# Mutating an antibody Fv against a bacterial DUF1653 domain-containing protein

The starting design was an antibody Fv seated on the loops and strands of a bacterial DUF1653 domain-containing protein. All structures and binding effects here were computed, not measured.

Target: MDRDLRPGDIVRNFKRETVHPDSDLYLYQIIAFATHSETNEKLVIYQALYRPFGVWARPYDMFMSEVDREKYPEISQRYRFEKIEN

Starting design: VH: EVQLVESGGGLVQPGRSLRLSCTASGFTFENYAMSWVRQAPGKGLEWVAEIRTKPIKYHTEYAESVKGRFTISRDDSKSIVYLQMNSLRTEDTALYYCTRTDPLIKIAGRVFLIRTEVWGKGTTVTVSS VL: DIQMTQSPSSVSASVGDRVTITCRASQSKYSIYNWYQQKPGKAPKLLIYAGRYLISGVPSRFSGSGSGTDFTLTISSLQPEDFASYFCQQENYSGVTFGGGTKVEME

Here is the predicted structure of the unmutated complex.
């Protein structure tokens, strides 16, 4: 699955649908794509845009994956993380 | 090397206005959320306001005690954060600190804490008749 | 709004004493909890992040514990440099709340 996401892009996690749109909750910026030095796994490095501004790493395939419809049938967003256009 | 220098404090009468400035140096200012925290004489700490970064349109948050009276803003080109304080009350009397809070860094499921917070020395605001 | 209730407001103690400070949040809402030390005339200094992680350079006699909305800072054996004020703090996506503070004084 190839979705032209790049470092610098602002993305929303699907759980943002569950919170008031005035908050920054579940907004992130992609910082980099990295390779795990021990496992060779591709990673997405991203930072929360809400307190405490955590920097996270997640496997690339998991980051790019679709929302689990069985677990979250009420969510309208297709992908777990989707780009927000500025 | 990283410094925050507050200015603009002083003695003012209730109902008047005052603008605080905080000049930042030694880091890429536009990449950080900035906050104001105050401390009344002999009292505890109270977070006042925070301003986020340009990618999220400089989103602001305020403590309820100041909402509607205070406005936080920033000028990324000058590396300055401001606090405009209107309708000042005696309970606003405090030492006002400018702060930068570094992000949490998590590596391989472990919290890797090089969380350095930067605090200025503060600027004193006294609101009295 | 999240309120932080901190106790006691002051403690008189001697070098070598064990000091315990408690803090309670009115609710937890994507919250993390921190502990600060402040000496007279100085800005606050972060001691413990996320309830239990010591900041680099903080002596191991300081520890944090807690669950849910109840949190504790413990100084296992008070040293002369530990006489100061201590504050708990909550932070989440919408802001920051401090506890009222605890002044630890020489007996």
């Amino acid at each position: 699955m190839d979705r032209d996401l790049r470092p610098g892009d602002i993305v929303r996690n699907f759980k943002r649908e569950t919170v008031h749109p005035d908050s920054d909750l579940y907004l992130y910026q992609i910082i980099a794509f990295a390779t795990h030095s021990e496992t060779n796994e591709k990673l997405v490095i991203y930072q929360a845009l809400y307190r405490p501004f955590g920097v996270w790493a997640r496997p690339y395939d998991m980051f790019m994956s679709e929302v689990d419809r069985e677990k979250y049938p009420e969510i309208s967003q297709r992908y777990r993380f989707e780009k927000i256009e500025n | 090397e990283v410094q925050l220098v507050e200015s603009g404090g002083g003695l003012v009468q209730p109902g008047r206005s005052l603008r605080l400035s905080c000049t930042a140096s030694g880091f890429t200012f536009e990449n950080y959320a900035m906050s104001w925290v105050r401390q009344a004489p002999g009292k505890g700490l109270e977070w006042v306001a925070e301003i986020r970064t340009k990618p999220i349109k400089y989103h602001t948050e305020y403590a309820e005690s100041v909402k509607g009276r205070f406005t936080i803003s920033r000028d990324d080109s000058k590396s300055i954060v401001y606090l405009q304080m209107n309708s000042l009350r005696t309970e606003d009397t405090a030492l006002y600190y400018c702060t930068r809070t570094d992000p949490l860094i998590k590596i391989a499921g472990r919290v890797f804490l090089i969380r350095t917070e930067v605090w200025g020395k503060g600027t004193t605001v006294t609101v009295s008749s | 709004d999240i309120q932080m209730t901190q106790s006691p407001s002051s403690v008189s103690a001697s070098v070598g004493d064990r000091v315990t400070i408690t803090c309670r949040a009115s609710q937890s809402k994507y919250s993390i909890y921190n502990w600060y030390q402040q000496k007279p005339g100085k800005a606050p200094k972060l001691l413990i992040y996320a309830g239990r992680y010591l900041i680099s350079g903080v002596p191991s006699r300081f520890s944090g514990s807690g669950s849910g909305t109840d949190f504790t800072l413990t100084i296992s054996s008070l040293q002369p440099e530990d006489f100061a004020s201590y504050f708990c703090q909550q932070e989440n996506y919408s802001g920051v709340t401090f506890g009222g503070g605890t002044k630890v004084e020489m007996e």

Numbering is sequential along each chain. Antibody residues are labelled heavy or light; all others are the target's.

The interface centred on target Arg51, which formed salt bridges with heavy Glu50 and light Glu91. Nearby, Phe53 lay against heavy Ala33, heavy Arg52 and heavy Pro103. The heavy CDR3 backbone hydrogen-bonded to the target strand at Val55, while light Tyr93 covered Ser23, Leu25 and Tyr50.

## Heavy p.Ile56Tyr + p.Ile105Tyr + p.Lys106Trp

Heavy Ile56 had rested on Leu49, heavy Ile105 had grazed Val55, and heavy Lys106 had lain against Trp56. Predicted binding was weaker, so the starting design stayed. The variant could not be placed reliably, leaving the cause unclear.

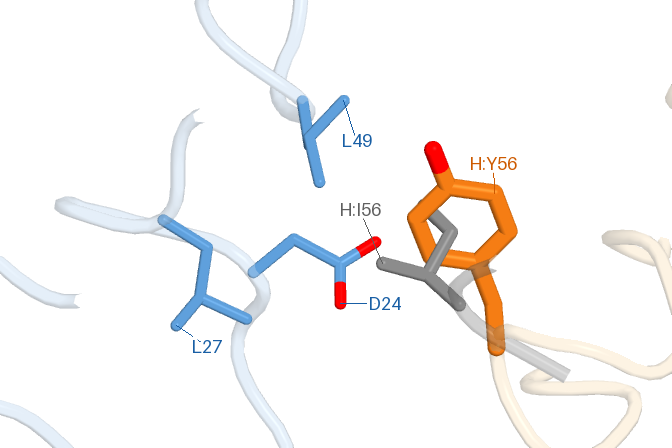
Heavy p.Ile56Tyr near Asp24, Leu27 and Leu49, with the old side chain gray, the new orange and target residues blue. Dashes in these pictures mark polar contacts in a single prediction; the description keeps to bonds found in a majority of the models.

## Heavy p.Lys106Tyr + p.Ile107Tyr

Heavy Lys106 had touched Trp56, while heavy Ile107 had no stable partner. Predicted affinity increased, making this the best design so far. Heavy Tyr106 contacted Gly54 and Trp56 and added a backbone hydrogen bond with Val55; heavy Tyr107 remained unengaged. Better pairing with the strand may explain the gain, though neither mutation was tried alone.

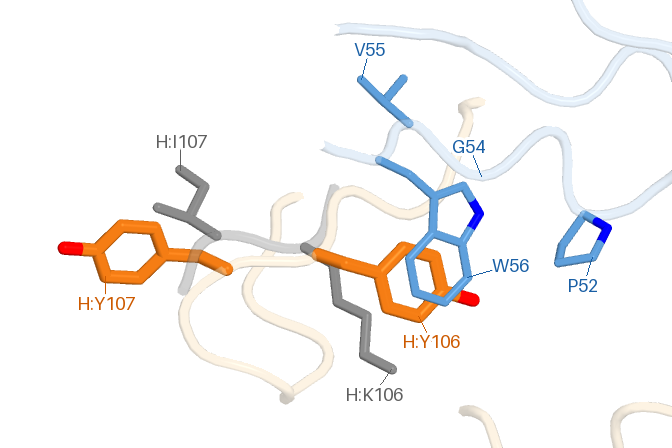
Heavy p.Lys106Tyr + p.Ile107Tyr with Gly54, Val55 and Trp56.

## Heavy p.Glu50Asp + p.Arg52Leu + light p.Tyr93Phe

Heavy Glu50 and heavy Arg52 had formed salt bridges with Arg51 and Asp24 respectively, and light Tyr93 had covered the Leu25 patch. A large predicted loss ruled the variant out. No dependable pose emerged, but shortening one charged side chain and removing another could have disrupted both bridges.

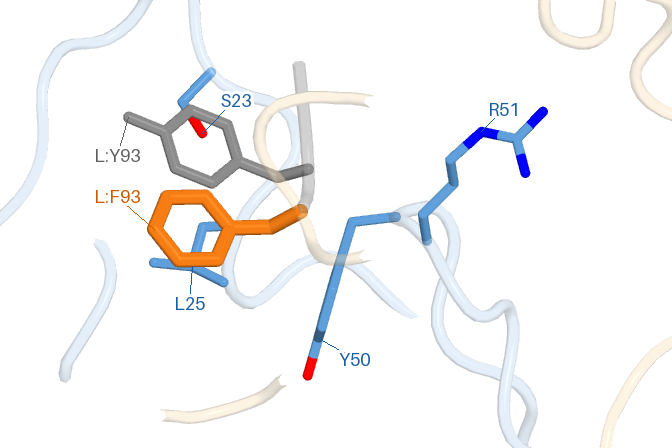
Light p.Tyr93Phe beside Ser23, Leu25 and Tyr50.

## Heavy p.Ala33Pro + p.Leu104Val

Heavy Ala33 had touched Phe53; heavy Leu104 had leaned on Pro52 and made backbone hydrogen bonds with it and Val55. The predicted effect was positive, and both mutations were kept. Heavy Pro33 still met Phe53, while heavy Val104 retained only the Val55 bond. Heavy Arg52 no longer sat close to Arg51, perhaps easing repulsion.

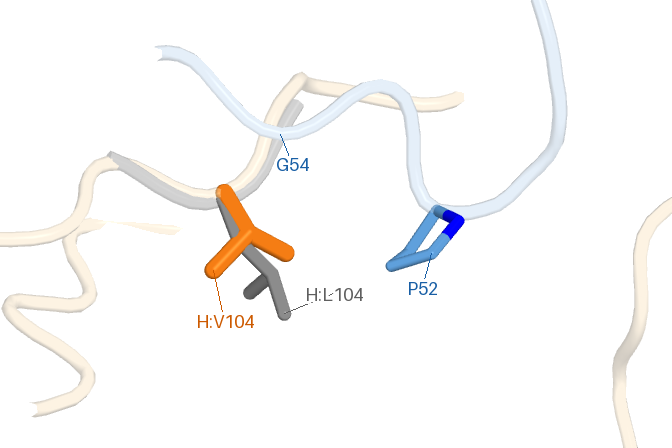
Heavy p.Leu104Val near Pro52 and Gly54.

## Heavy p.Tyr106Met + light p.Glu91Tyr

Heavy Tyr106 had lined the strand, and light Glu91 had paired with Arg51. Predicted affinity decreased against the best design so far. Heavy Met106 preserved the strand contacts, whereas light Tyr91 merely lay against Arg51 and Pro52. The lost salt bridge plausibly mattered, even though heavy Glu61 formed another to Arg51.

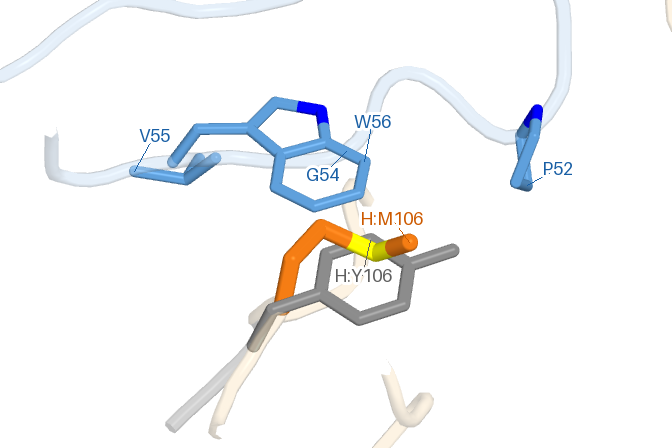
Heavy p.Tyr106Met alongside Gly54, Val55 and Trp56.

## Heavy p.Thr101Trp + p.Ile105Leu

Heavy Thr101 had hydrogen-bonded to Arg51 and touched Phe53; heavy Ile105 had skimmed Val55. This variant was expected to be a weaker binder and was dropped. Heavy Trp101 pressed against Arg51 and heavy Leu105 against Val55, but heavy Pro103 lost Phe53. Despite added contacts elsewhere, the bulky indole may have crowded the centre.

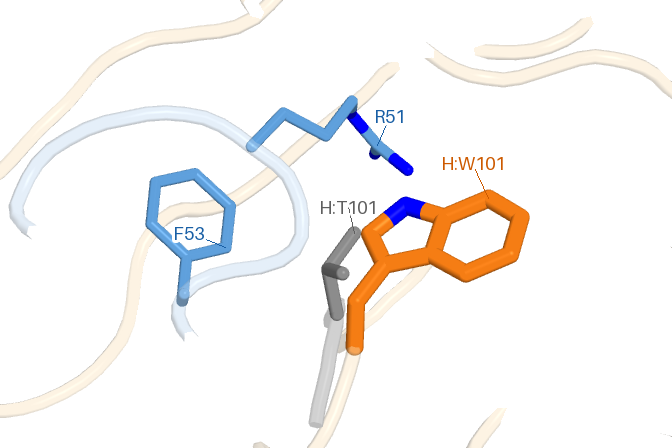
Heavy p.Thr101Trp with Arg51 and Phe53.

## Heavy p.Leu113Pro + light p.Glu91Met + p.Tyr93Pro

Heavy Leu113 had no lasting contact, light Glu91 had bridged to Arg51, and light Tyr93 had covered the Leu25 patch. The predicted effect was negative, so none was kept. Light Met91 touched Arg51 without offsetting its charge. Light Pro93 kept Leu25 and gained a backbone bond to Arg51, but lost Ser23 and Tyr50. Heavy Thr101 and heavy Tyr106 also lost hydrogen bonds, and new links to Arg51 apparently could not compensate.

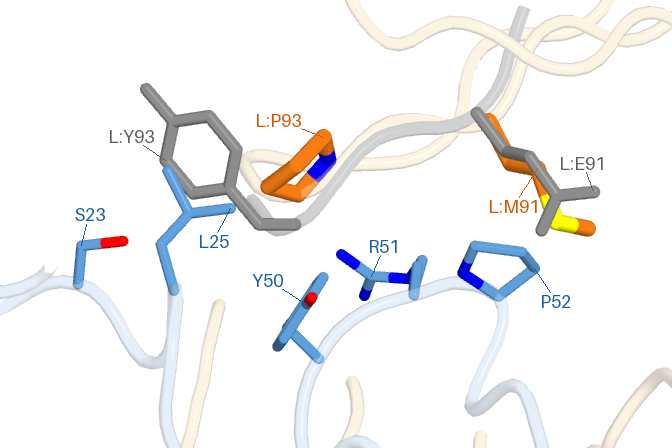
Light p.Glu91Met + p.Tyr93Pro near Leu25, Tyr50 and Arg51.

## Heavy p.Arg52Asn + p.Pro103Tyr

Both original residues had touched Phe53, and heavy Arg52 had also paired with Asp24. Predicted binding was weaker than for the best design so far. Heavy Asn52 hydrogen-bonded to Asp24 and the Leu49 backbone, while heavy Tyr103 reached Phe53 and Val55. Neutral hydrogen bonds may have been a poor substitute for the salt bridge.

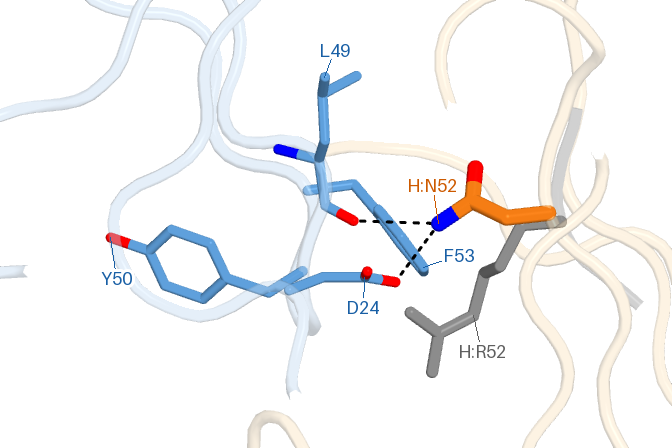
Heavy p.Arg52Asn among Asp24, Leu49 and Phe53.

## Heavy p.Glu50Ser + light p.Tyr93Phe

Heavy Glu50 had held Arg51, and light Tyr93 had rested on Ser23, Leu25 and Tyr50. Predicted affinity decreased sharply, and the pair was discarded. The pose was uncertain, but a small, neutral serine cannot supply the salt bridge, which suggests a cause.

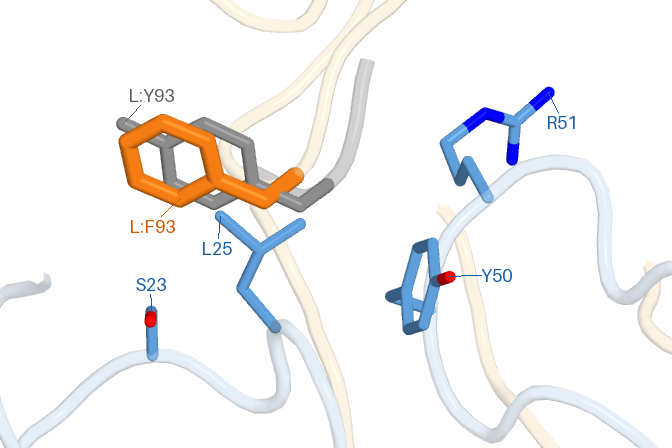
Light p.Tyr93Phe with Leu25, Tyr50 and Arg51.

## Light p.Tyr49Lys + p.Tyr93Phe

The framework residue light Tyr49 had brushed Pro52, while light Tyr93 had occupied its usual patch. A predicted loss left the best design so far in place. Light Phe93 kept all three neighbours and light Lys49 found none, so the contacts explained little. The steeper losses in earlier variants carrying light Phe93 probably involved their heavy-chain mutations.

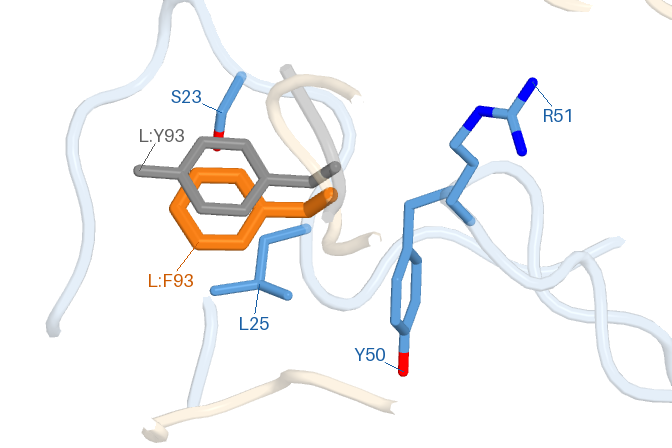
Light p.Tyr93Phe facing Ser23, Leu25 and Tyr50.

## Heavy p.Thr101Val + light p.Tyr93Leu

Heavy Thr101 had engaged Arg51 and Phe53, and light Tyr93 had spanned Ser23, Leu25 and Tyr50. With predicted binding weaker, neither mutation was retained. Heavy Val101, lacking a hydroxyl, kept only Phe53, and light Leu93 no longer reached Ser23. Either change could have contributed.

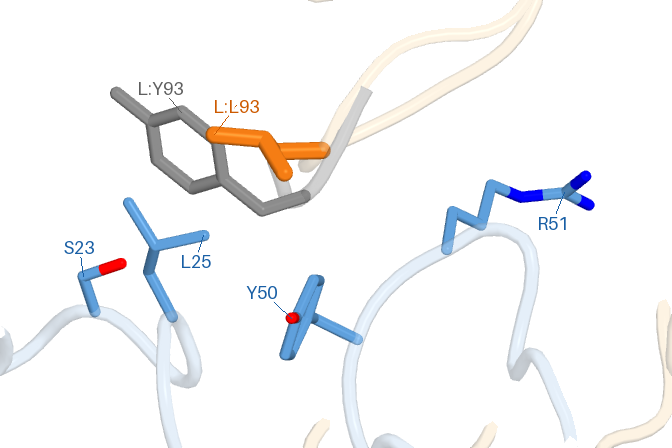
Light p.Tyr93Leu near Ser23, Leu25 and Tyr50.

## Heavy p.Glu50Arg + light p.Ile32Val + p.Tyr93Ala

Heavy Glu50 had paired with Arg51, light Ile32 had touched Pro52, and light Tyr93 had covered the Leu25 patch. The predicted effect was strongly negative, and the variant was dropped. Without a trustworthy pose, repulsion between heavy Arg50 and target Arg51 remained only a plausible cause, as did the missing aromatic ring.

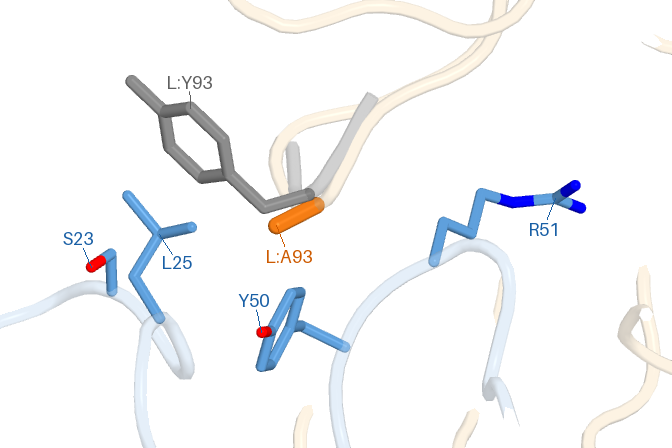
Light p.Tyr93Ala, overlaid on the earlier design's pose, near Ser23, Leu25 and Tyr50.

## Heavy p.Pro55Val + p.Thr101Pro + p.Tyr106His

Heavy Pro55 had touched Ile10, heavy Thr101 had engaged Arg51 and Phe53, and heavy Tyr106 had lined the strand. Predicted affinity was essentially unchanged, so the best design so far stood. Heavy Val55 added Leu49, heavy Pro101 traded the Arg51 hydrogen bond for packing, and heavy His106 preserved the strand contacts. Small gains and losses may have cancelled.

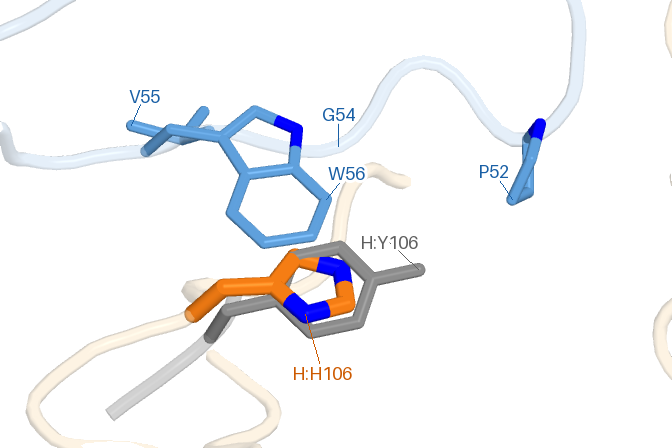
Heavy p.Tyr106His beside Gly54, Val55 and Trp56.

## Heavy p.Ser35Ile + p.Tyr106Ile + light p.Val96Thr

Heavy Ser35 had grazed Arg51, light Val96 had rested against it, and heavy Tyr106 had covered Gly54 and Trp56. Expected to be a much weaker binder, the variant was set aside. Its pose was unresolved; altered packing around Arg51 or along the strand might have been responsible.

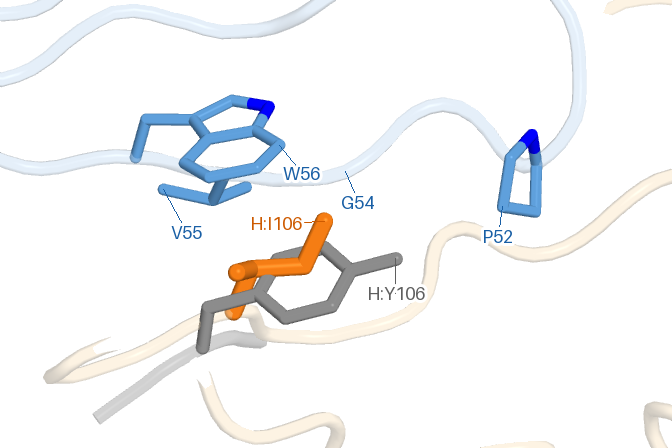
Heavy p.Tyr106Ile with Gly54, Val55 and Trp56.

## Heavy p.Pro55Thr + p.Pro103Val + light p.Asn92Tyr

Heavy Pro55 had met Ile10, heavy Pro103 had met Phe53, and light Asn92 had just reached Arg51. Predicted affinity decreased, and nothing was carried forward. Heavy Thr55 added Leu49 and light Tyr92 stayed peripheral. Heavy Val103 only skimmed Gln47 and Val55, so lost packing against Phe53 was a possible cause.

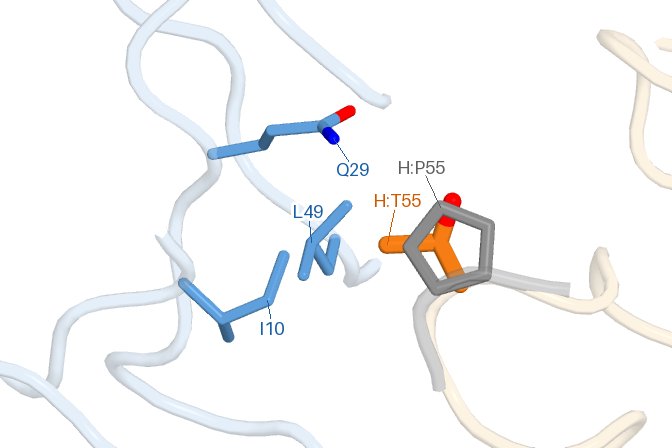
Heavy p.Pro55Thr near Ile10, Gln29 and Leu49.

## Heavy p.Pro55Val + p.Ile56Val + light p.Ser31Ala

Heavy Pro55 had touched Ile10 and heavy Ile56 had touched Leu49; light Ser31 had no regular partner. A predicted gain made this the best design so far. Heavy Val55 spanned Ile10 and Leu49, heavy Val56 spanned Asp24 and Leu49, and light Ala31 stayed unengaged. Broader packing may have outweighed the lost hydrogen bond from heavy His59 to Asp24, although no mutation was isolated.

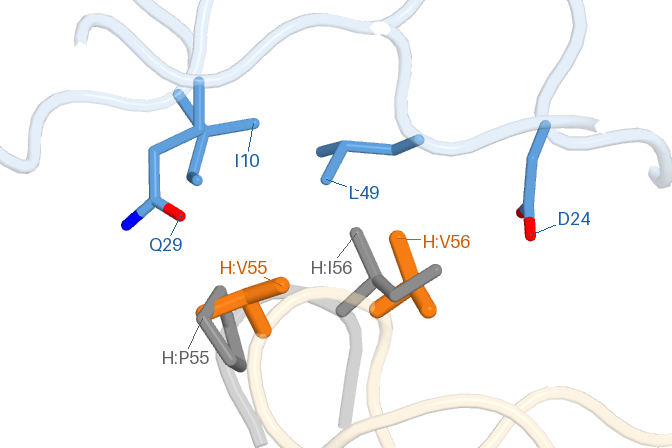
Heavy p.Pro55Val + p.Ile56Val with Ile10, Asp24 and Leu49.

## Heavy p.Pro103Met + p.Tyr106Val + light p.Tyr49Leu

Heavy Pro103 had touched Phe53, heavy Tyr106 had lined the strand, and light Tyr49 had brushed Pro52. Predicted binding was far weaker, and the variant was rejected. Heavy Met103 contacted Phe53 and Val55, while light Leu49 made no lasting contact. Heavy Val106 kept Val55 and Trp56 but lost Gly54, and light Tyr93 lost Ser23. Removing the ring at heavy position 106 may have hurt, but these modest changes hardly explained so large a drop.

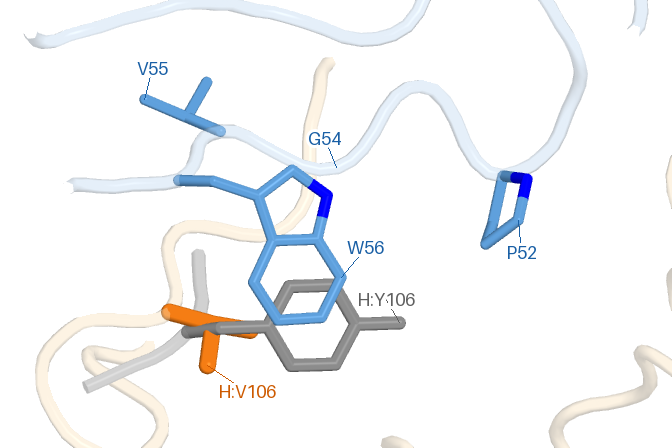
Heavy p.Tyr106Val alongside Gly54, Val55 and Trp56.

## The final design

The best design overall carried heavy p.Ala33Pro + p.Pro55Val + p.Ile56Val + p.Leu104Val + p.Lys106Tyr + p.Ile107Tyr + light p.Ser31Ala. Its predicted binding was far stronger than the starting design's, and its interface was modelled with moderate confidence.

Final design: VH: EVQLVESGGGLVQPGRSLRLSCTASGFTFENYPMSWVRQAPGKGLEWVAEIRTKVVKYHTEYAESVKGRFTISRDDSKSIVYLQMNSLRTEDTALYYCTRTDPVIYYAGRVFLIRTEVWGKGTTVTVSS VL: DIQMTQSPSSVSASVGDRVTITCRASQSKYAIYNWYQQKPGKAPKLLIYAGRYLISGVPSRFSGSGSGTDFTLTISSLQPEDFASYFCQQENYSGVTFGGGTKVEME

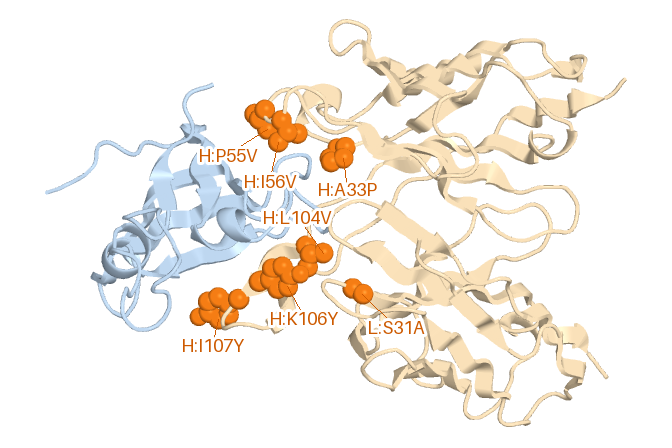
The final complex, with the target pale blue, the antibody pale orange and side chains differing from the start as orange spheres.

## What this target wants from a binder

Because mutations always came in groups, preferences at single positions are inferences. The predictions favored glutamates at heavy 50 and light 91 to meet Arg51, and arginine at heavy 52 to meet Asp24. Every variant that replaced heavy Glu50 showed a large predicted loss.

Along the target strand, they favored backbone pairing with Val55 through heavy 104 and 106, with tyrosine at the latter covering Gly54 and Trp56; histidine appeared tolerable. Compact residues suited the rest of the heavy-chain surface: prolines at 33 and 103 against Phe53, and valines at 55 and 56 around Leu49. Tyrosine remained preferred at light 93, over Ser23, Leu25 and Tyr50.

The predictions argued against removing or reversing the charges that pair with Arg51, adding bulk beside it at heavy 35 or 101, shrinking light 93, and placing a beta-branched side chain at heavy 106.